# Swapping side chains in a nanobody against bleomycin resistance protein

Target, bleomycin resistance protein: MLSDTAIPTLPSRDLDETIEFYSQLGFQVHFDPAPLNPYVILRRGTIELHFFQLLEIVPAESYGGCYLRVSDVDTLFSEFSEQCLPILGIPRLGTIEGKPWGMREFYVVDPSGNLIRVGQPIS

Starting nanobody, numbered sequentially rather than by an antibody scheme: DVQLQESGGGLVQAGGSLRLSCAASGSVSSFIIMGWWRQAPGKEREFVARISRHGNTTLADSVKGRFTISIDSAENTLALQMNRLKPEDTAVYYCFAIQNRRYWGQGTQVTVSS

Predicted structure:
């Protein structure tokens, strides 16, 4: 069964660094970067993220990001919290909380400065 | 399941050298990335070095010019050559490898005396 989806494609200052960071968060490498093809695809279950190399990124000034709508935000937050990510700076793991727009959310900032928000509708 | 075993740690005087090795239960060529982190007493774990299977290396700024990371395919090991060691390099050094997921070794102590 084929369905239409959108897949985030995000910049990475260092694809090997990106692989290491997201592997810590349970993502698996689906497409390995090569010297003449600096691109990586990472998957965690049905979540898929693409990364292209952009060496000149200043992480504190990055505008990259996406929103991951997930079926169980609390379980995912618990799993990410076990990885001892920093709570300040770049990279970091944000806190989980309910938002006025009806979502229970947390976020991750990756080493390239991409803001990955993760949320689930409040029932 | 991948198992990683570090060796080569120990006590060394400042200015000295050590070579750490990390043996893997599978072929080192099957890993996408291998590398080292370290944790000093009372501090958070910090990145030291990584090498991709295509040979790209990255070292932390604090160790550039002093440490070299390499893969020895004949010995099936990852190595970290540490030269001009300083007391602030004192830490437990952990090997890691990424295949489809990340694996850690148990760590080896490096102590640099002044």
């Amino acid at each position: 069964m084929l369905s239409d989806t959108a897949i985030p494609t995000l910049p990475s200052r260092d694809l090997d660094e990106t692989i290491e960071f997201y592997s810590q968060l349970g993502f698996q490498v689906h497409f390995d970067p090569a010297p003449l093809n600096p691109y990586v695809i990472l998957r965690r279950g049905t979540i898929e993220l693409h990364f292209f190399q952009l060496l000149e990124i200043v992480p504190a000034e990055s505008y990259g990001g996406c929103y991951l709508r997930v079926s169980d935000v609390d379980t995912l937050f618990s799993e990410f919290s076990e990885q001892c990510l920093p709570i300040l700076g770049i990279p970091r793991l944000g806190t989980i909380e309910g938002k006025p727009w009806g979502m229970r959310e947390f976020y991750v900032v990756d080493p390239s400065g991409n803001l990955i928000r993760v949320g689930q509708p409040i029932s | 399941d991948v198992q990683l075993q570090e060796s080569g740690g120990g006590l060394v005087q400042a200015g000295g050298s050590l070579r750490l090795s990390c043996a893997a239960s599978g072929s080192v060529s099957s890993f996408i990335i291998m590398g080292w982190w370290r944790q000093a007493p009372g501090k958070e774990r910090e990145f030291v070095a990584r090498i991709s299977r295509h040979g790209n290396t990255t070292l932390a700024d604090s160790v550039k010019g002093r440490f070299t990371i390499s893969i020895d395919s004949a010995e099936n090991t990852l190595a970290l050559q540490m030269n001009r060691l300083k007391p602030e390099d004192t830490a437990v050094y952990y090997c890691f490898a990424i295949q489809n997921r990340r694996y850690w070794g148990q760590g080896t102590q490096v102590t640099v005396s002044s």

All structures and outcomes here are computed predictions, and none has been tested by experiment.

## 1. Gln99Lys

What does Gln99Lys, in the binder's CDR3 loop, do to the starting design?

Prediction: The ranking stays about the same. Neither glutamine nor lysine keeps in contact with the target, so the added charge has no partner. The starting design remains the current lead.

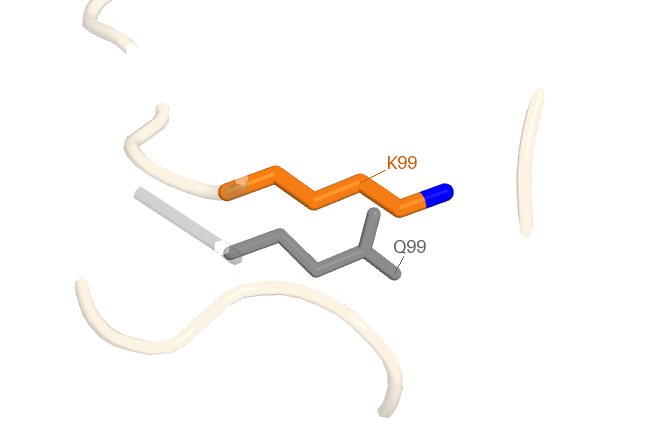
Gln99Lys, with the old side chain gray and the new one orange; target residues, blue in close-ups, are too distant to appear. These views use one predicted model apiece and draw its polar contacts as dashes; the text goes by what most predictions agree on, which may be fewer bonds.

## 2. Thr57His

How does Thr57His, in CDR2, compare with the current lead?

Prediction: It ranks about level and is not kept. Neither side chain engages the target. Elsewhere, binder Arg102 loses its hydrogen bond to target Gln24 at no evident cost.

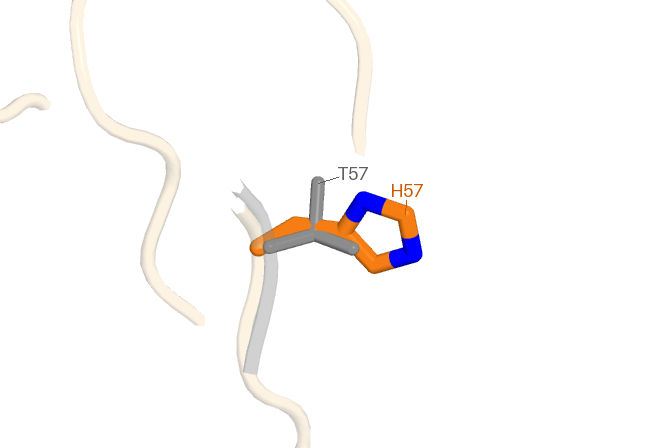
Thr57His, with no target residue near enough to draw.

## 3. Ile32Thr, Ile33Leu and Phe96Asp

What follows from combining Ile32Thr and Ile33Leu in CDR1 with Phe96Asp in CDR3?

Prediction: The modelled interface holds steady, and the current lead stays. Thr32 trades contact with target Val29 for Ile19 and adds a hydrogen bond to target Asp32. Leu33, like isoleucine, touches target Asp16 and Ile19. Asp96 puts a like charge beside target Glu20, where phenylalanine rested, and binder Arg102 lets go of Gln24. Gains and losses may cancel.

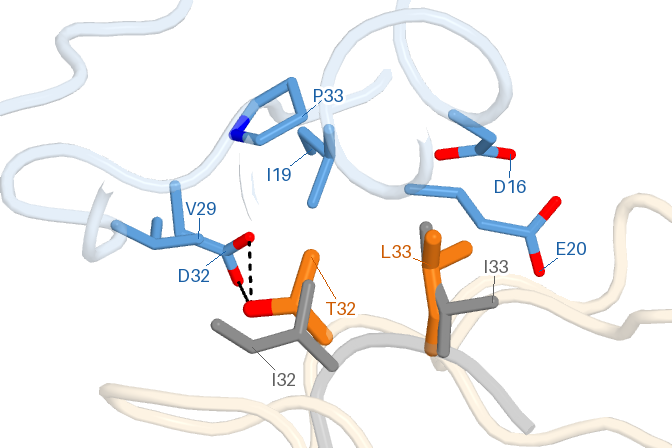
Ile32Thr and Ile33Leu beside target Asp16, Ile19, Val29 and Asp32.

## 4. Ile32Tyr, Asn100Tyr and Arg102Ile

How does the binder fare with Ile32Tyr in CDR1, plus Asn100Tyr and Arg102Ile in CDR3?

Prediction: This variant ranks higher and becomes the current lead. Tyr32 retains isoleucine's contacts with target Val29 and Asp32. Where Asn100 only grazed the target, Tyr100 lies against Gln28 and forms a backbone-to-backbone hydrogen bond with Val29, in a target strand. Ile102 gives up arginine's hydrogen bond to target Gln24 but touches both Ser23 and Gln24. Pairing with the strand plausibly helps, though no swap can be credited alone.

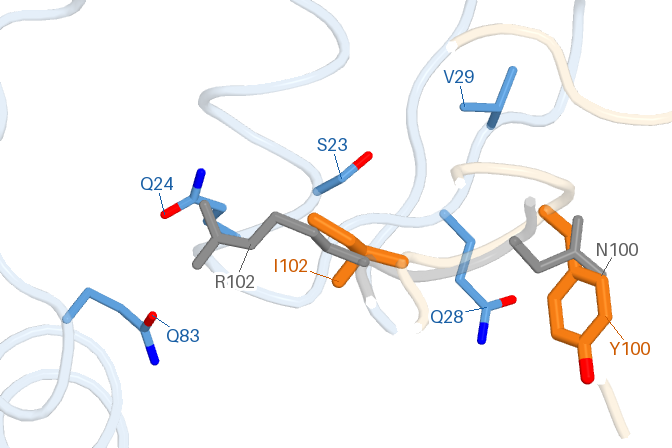
Arg102Ile and Asn100Tyr with target Ser23, Gln24, Gln28 and Val29.

## 5. Ile98Lys

What happens when Ile98Lys brings a positive charge into CDR3?

Prediction: By the model, the variant is far less likely to bind. Ile98 rests against Ile19, Glu20 and Ser23 on a target helix, whereas the lysine variant cannot be placed reliably. Despite the nearby glutamate, this spot probably suits a compact nonpolar group better than a long, charged one.

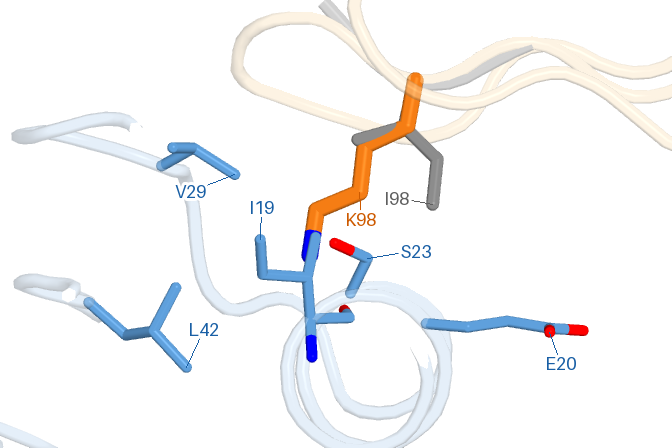
Ile98Lys laid onto the earlier design's pose, near target Ile19, Glu20 and Ser23.

## 6. Tyr32His, Phe96Val and Arg101Ser

What is the joint effect of Tyr32His in CDR1 and Phe96Val and Arg101Ser in CDR3?

Prediction: The modelled interface deteriorates sharply. His32 keeps tyrosine's contacts with target Val29 and Asp32 and adds a hydrogen bond to the latter. Ser101 bonds to target Gln28, where arginine had no lasting partner. The smaller Val96, however, loses phenylalanine's contact with target Glu20. The cause is not isolated, but new hydrogen bonds evidently do not guarantee a higher rank.

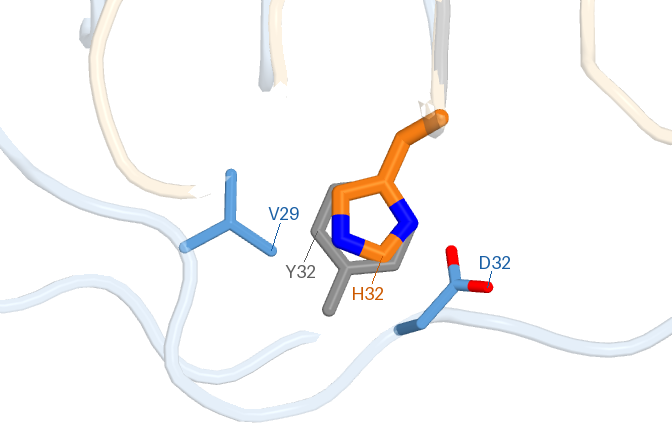
Tyr32His next to target Val29 and Asp32.

## 7. Gln99Leu

Where does the CDR3 swap Gln99Leu rank?

Prediction: It roughly ties with the current lead, which stays. Both residues merely brush target Val29, so leucine probably buries too little surface to matter.

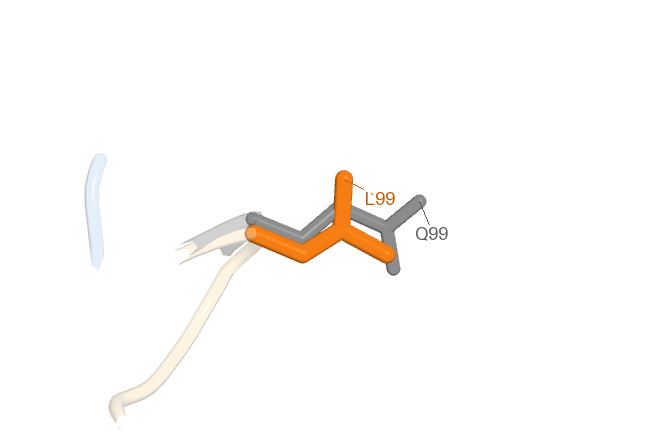
Gln99Leu, with no target residue within drawing range.

## 8. Arg50Asn

How does the model respond to Arg50Asn in CDR2?

Prediction: The variant ranks far lower. Arg50 forms salt bridges with target Asp14 and Glu20 and leans on Glu17. With asparagine, the model finds no dependable binding arrangement. A short, neutral side chain presumably can neither span this acidic patch nor offset its charge.

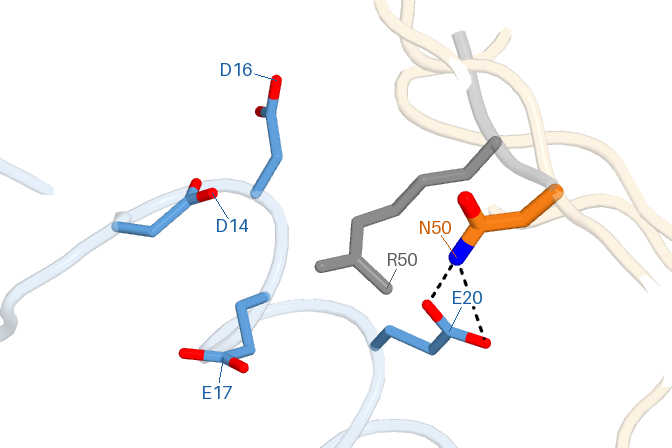
Arg50Asn among target Asp14, Asp16, Glu17 and Glu20.

## 9. Ile98Leu

What comes of exchanging isomers in CDR3 with Ile98Leu?

Prediction: Binding becomes far less likely, by the model. Isoleucine's fit against target Ile19, Glu20 and Ser23 gives way to an uncertain placement of the binder. Leucine is similarly nonpolar but branches farther from the backbone, which suggests that shape matters here.

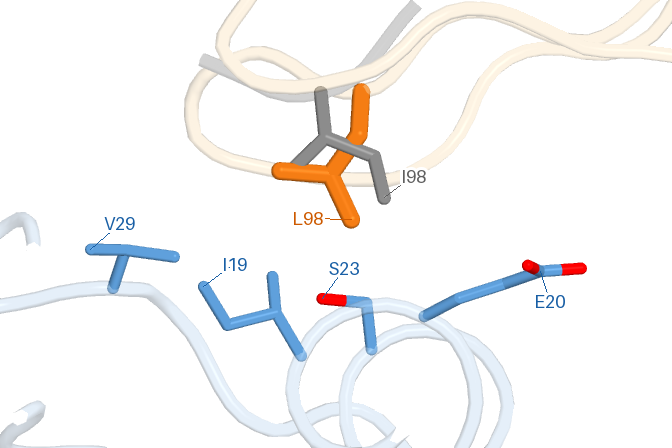
Ile98Leu with target Ile19, Glu20, Ser23 and Val29.

## 10. Tyr32Phe, Arg50Leu and Gln99Ile

What do Tyr32Phe, Arg50Leu and Gln99Ile, one in each CDR, do together?

Prediction: They rank far lower, leaving no trustworthy modelled complex. Phe32 retains the ring that met target Val29 and Asp32, and position 99 had only skimmed Val29. Leu50 cannot form arginine's salt bridges to target Asp14 and Glu20, making it the likeliest cause in light of variant 8.

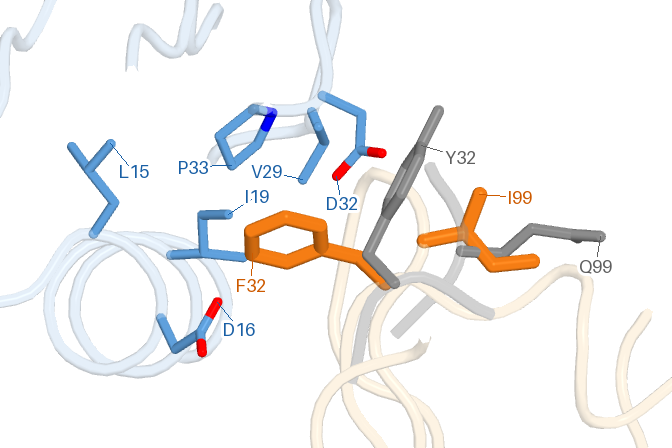
Tyr32Phe and Gln99Ile laid onto the earlier design's pose, with target Asp16, Ile19, Val29 and Asp32.

## 11. Arg50Lys

What if CDR2 exchanges one basic residue for another, as in Arg50Lys?

Prediction: The ranking falls steeply. Although the charge is preserved, the model cannot settle on a position for the binder. Bridging target Asp14 and Glu20 seems to need arginine's reach and its broad guanidinium group, which donates hydrogen bonds in several directions.

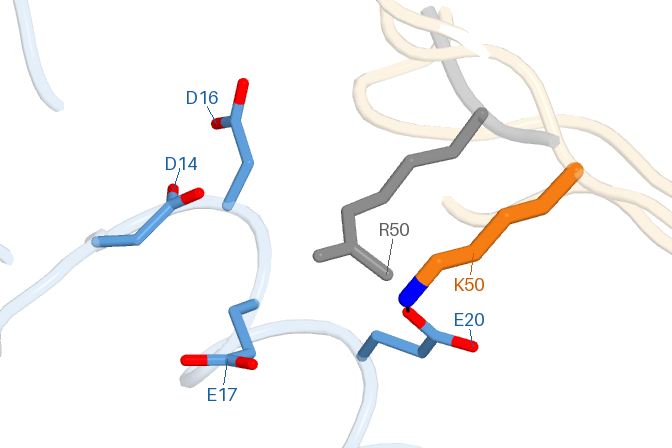
Arg50Lys beside target Asp14, Asp16, Glu17 and Glu20.

## 12. Thr58Tyr

How does Thr58Tyr in CDR2 affect the design?

Prediction: The modelled interface deteriorates. Threonine lightly touches target Asp14, while the larger tyrosine finds no stable partner. Elsewhere, binder Trp37 gains contact with target Gln24, and binder His54 loses its hydrogen bond to the backbone of target Pro33. The extra bulk may shift CDR2.

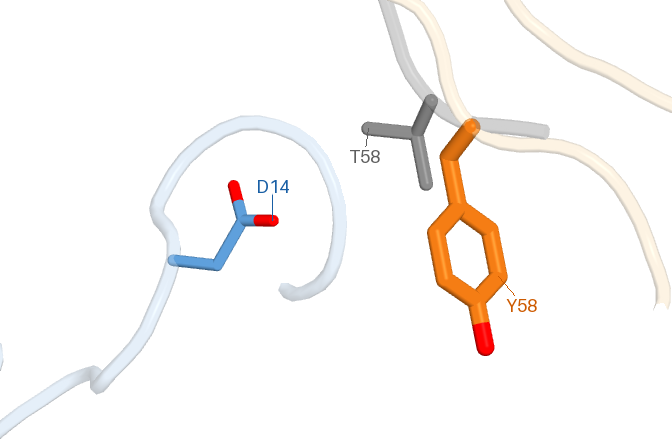
Thr58Tyr near target Asp14.

## 13. Tyr32Phe, Arg50Lys and Ile98Glu

Where does a variant with Tyr32Phe, Arg50Lys and Ile98Glu, spread across the CDRs, stand?

Prediction: It ranks far below the current lead, and its placement is unreliable. The ring that met target Val29 and Asp32 remains, but the arginine bridging Asp14 and Glu20 is gone, a swap that is costly even alone. Glu98 may add repulsion by bringing an acid to where isoleucine touched target Glu20.

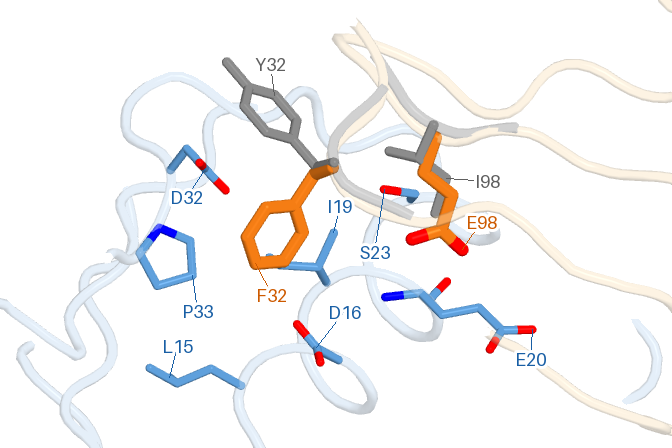
Ile98Glu and Tyr32Phe laid onto the earlier design's pose, with target Ile19, Glu20, Ser23 and Asp32.

## 14. Ser52His, Phe96Asn and Ile98Leu

What results from Ser52His in CDR2 alongside Phe96Asn and Ile98Leu in CDR3?

Prediction: The model rates this variant far less likely to bind and gives it no clear position. In the current lead, Ser52 grazes target Asp16, while Phe96 and Ile98 meet the helix around Glu20. Ile98Leu could account for the drop, as in variant 9, so the other swaps cannot be judged.

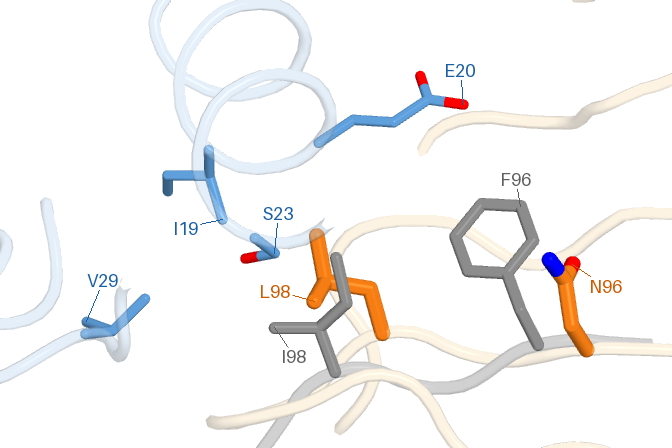
Ile98Leu and Phe96Asn with target Ile19, Glu20, Ser23 and Val29.

## 15. Arg101Gln

What happens when Arg101Gln removes a charge from CDR3?

Prediction: The modelled interface improves, making this the current lead. Arginine had no lasting target contact, and glutamine only brushes target Gln28. In the binder's framework, Trp37 gains contact with target Gln24, and Phe47 with Glu20. The benefit may be indirect, since the local contacts explain little.

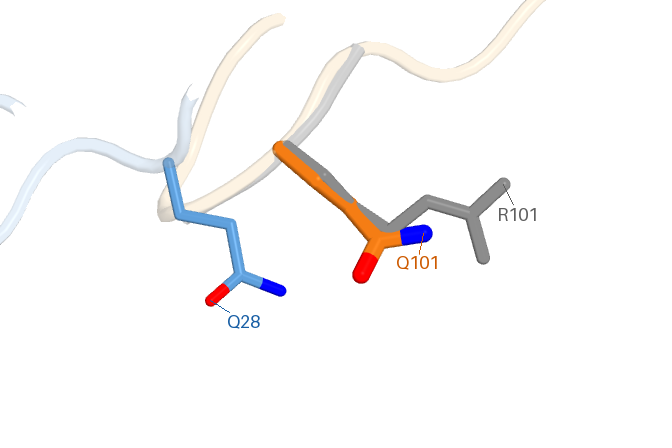
Arg101Gln beside target Gln28.

## 16. Ile33Leu

What comes of exchanging isomers in CDR1 with Ile33Leu?

Prediction: The variant ranks higher and takes over as the current lead. Both side chains sit against target Asp16 and Ile19, so the contacts do not explain the gain, though leucine may fit more comfortably. The same swap brought no net gain in variant 3, with different companions and an earlier design.

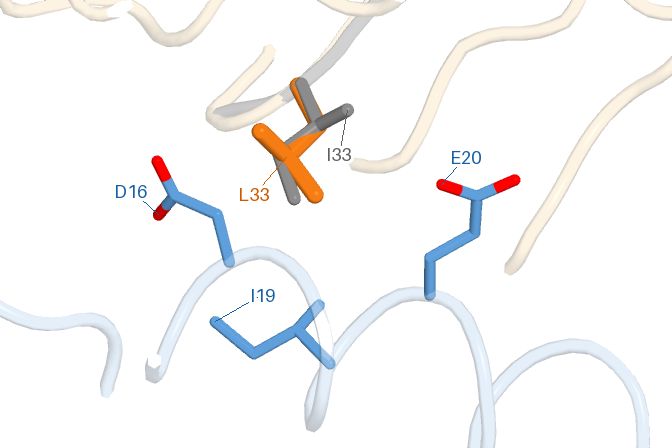
Ile33Leu with target Asp16, Ile19 and Glu20.

## 17. Tyr32Lys

How does the CDR1 swap Tyr32Lys fare?

Prediction: The modelled interface deteriorates greatly. In the current lead, Tyr32 now hydrogen-bonds to target Asp16 and nestles among Asp16, Ile19, Asp32 and Pro33. Lysine touches only Val29, forming no salt bridge with the nearby acids. Binder His54 also loses its hold on target Pro33 and Pro35, although Gln101 gains a hydrogen bond to target Gln28. The ring probably fills a space that flexible lysine cannot.

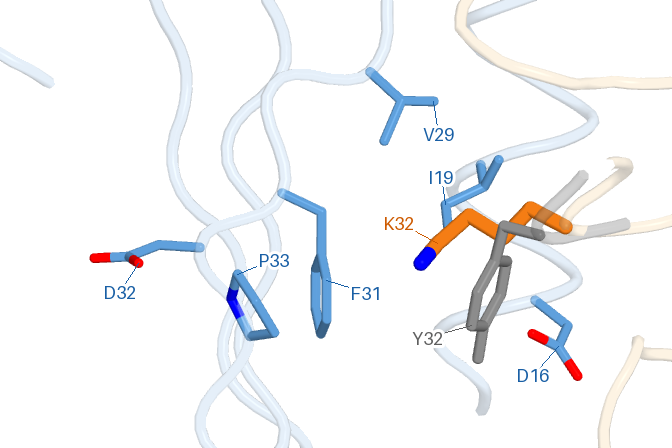
Tyr32Lys among target Asp16, Ile19, Val29, Asp32 and Pro33.

## 18. Ser52Asn, Thr58Ala and Gln99Lys

What is the effect of Ser52Asn and Thr58Ala in CDR2 with Gln99Lys in CDR3?

Prediction: The ranking is essentially unchanged, and the swaps are not kept. Asn52 turns a glancing contact with target Asp16 into a hydrogen bond, Ala58 loses a faint touch on Asp14, and position 99 still skims Val29. Binder Ile102 gains contact with target Gln24, but Leu33 parts from target Ile19, Glu44 parts from target Cys84, and Tyr100 loses its hydrogen bond to target Gln28. These shifts appear to balance.

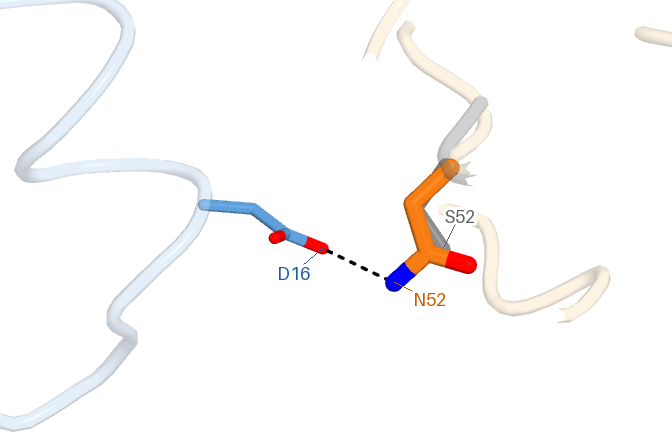
Ser52Asn next to target Asp16.

## 19. Tyr32Gly, Gln99His and Tyr100Phe

How does Tyr32Gly in CDR1 combine with Gln99His and Tyr100Phe in CDR3?

Prediction: The variant ranks far lower, with no reliable binding geometry. Glycine removes the side chain lying between target Asp16 and Pro33. Phe100 lacks tyrosine's hydroxyl, which may serve in the hydrogen bonding to target Gln28 and His30. Position 99 had only brushed Val29, so the tyrosine losses are likelier causes, though they cannot be separated.

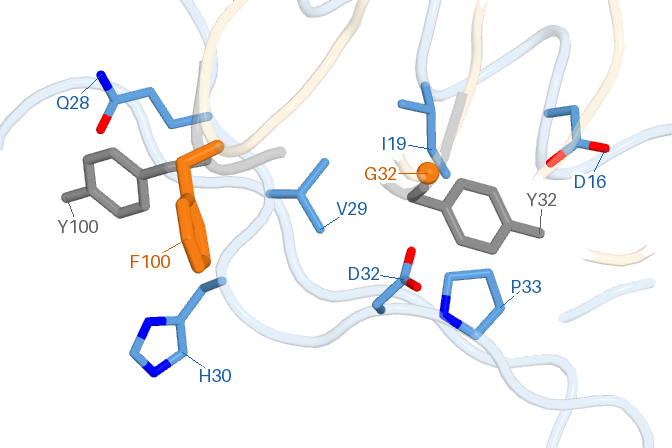
Tyr100Phe and Tyr32Gly with target Asp16, Ile19, Gln28, His30 and Asp32.

## What this target wants from a binder

The best design is variant 16, which carries Ile32Tyr, Ile33Leu, Asn100Tyr, Arg101Gln and Arg102Ile. It ranks far higher than the start, and its interface is predicted with confidence.

Final sequence: DVQLQESGGGLVQAGGSLRLSCAASGSVSSFYLMGWWRQAPGKEREFVARISRHGNTTLADSVKGRFTISIDSAENTLALQMNRLKPEDTAVYYCFAIQYQIYWGQGTQVTVSS

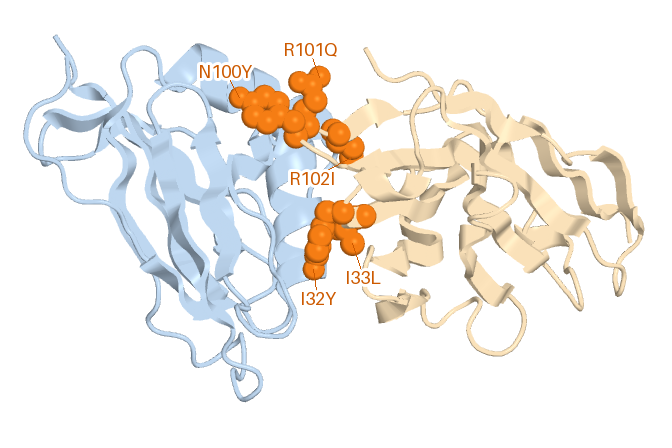
The final complex, with the target pale blue, the binder pale orange and side chains that differ from the start as orange spheres.

The predictions favor arginine at binder position 50, bridging target Asp14 and Glu20, and isoleucine at 98, fitted against the helix at Ile19, Glu20 and Ser23. Even their close relatives, lysine and leucine respectively, rank far lower. Along the same helix, leucine is preferred to isoleucine at binder position 33, while binder Trp37, Phe47, Phe96 and Ile102 supply further contact.

Around the target's strand and following loop, the predictions favor tyrosines at binder positions 32 and 100, which combine broad rings with hydrogen bonding, although position 100 is never varied alone. Binder Arg53 forms a salt bridge with target Asp32 and His54 bonds to the backbone of Pro33, but neither is tested by a swap. Glutamine is preferred to arginine at 101, while positions 57 and 99 tolerate the single swaps tried.

The model argues against tyrosine at 58 and against adding lysine at 32 or 98 merely because the target surface is acidic. It favors positive charge where the side chain can reach its acidic partners, with closely fitting nonpolar and aromatic residues around it.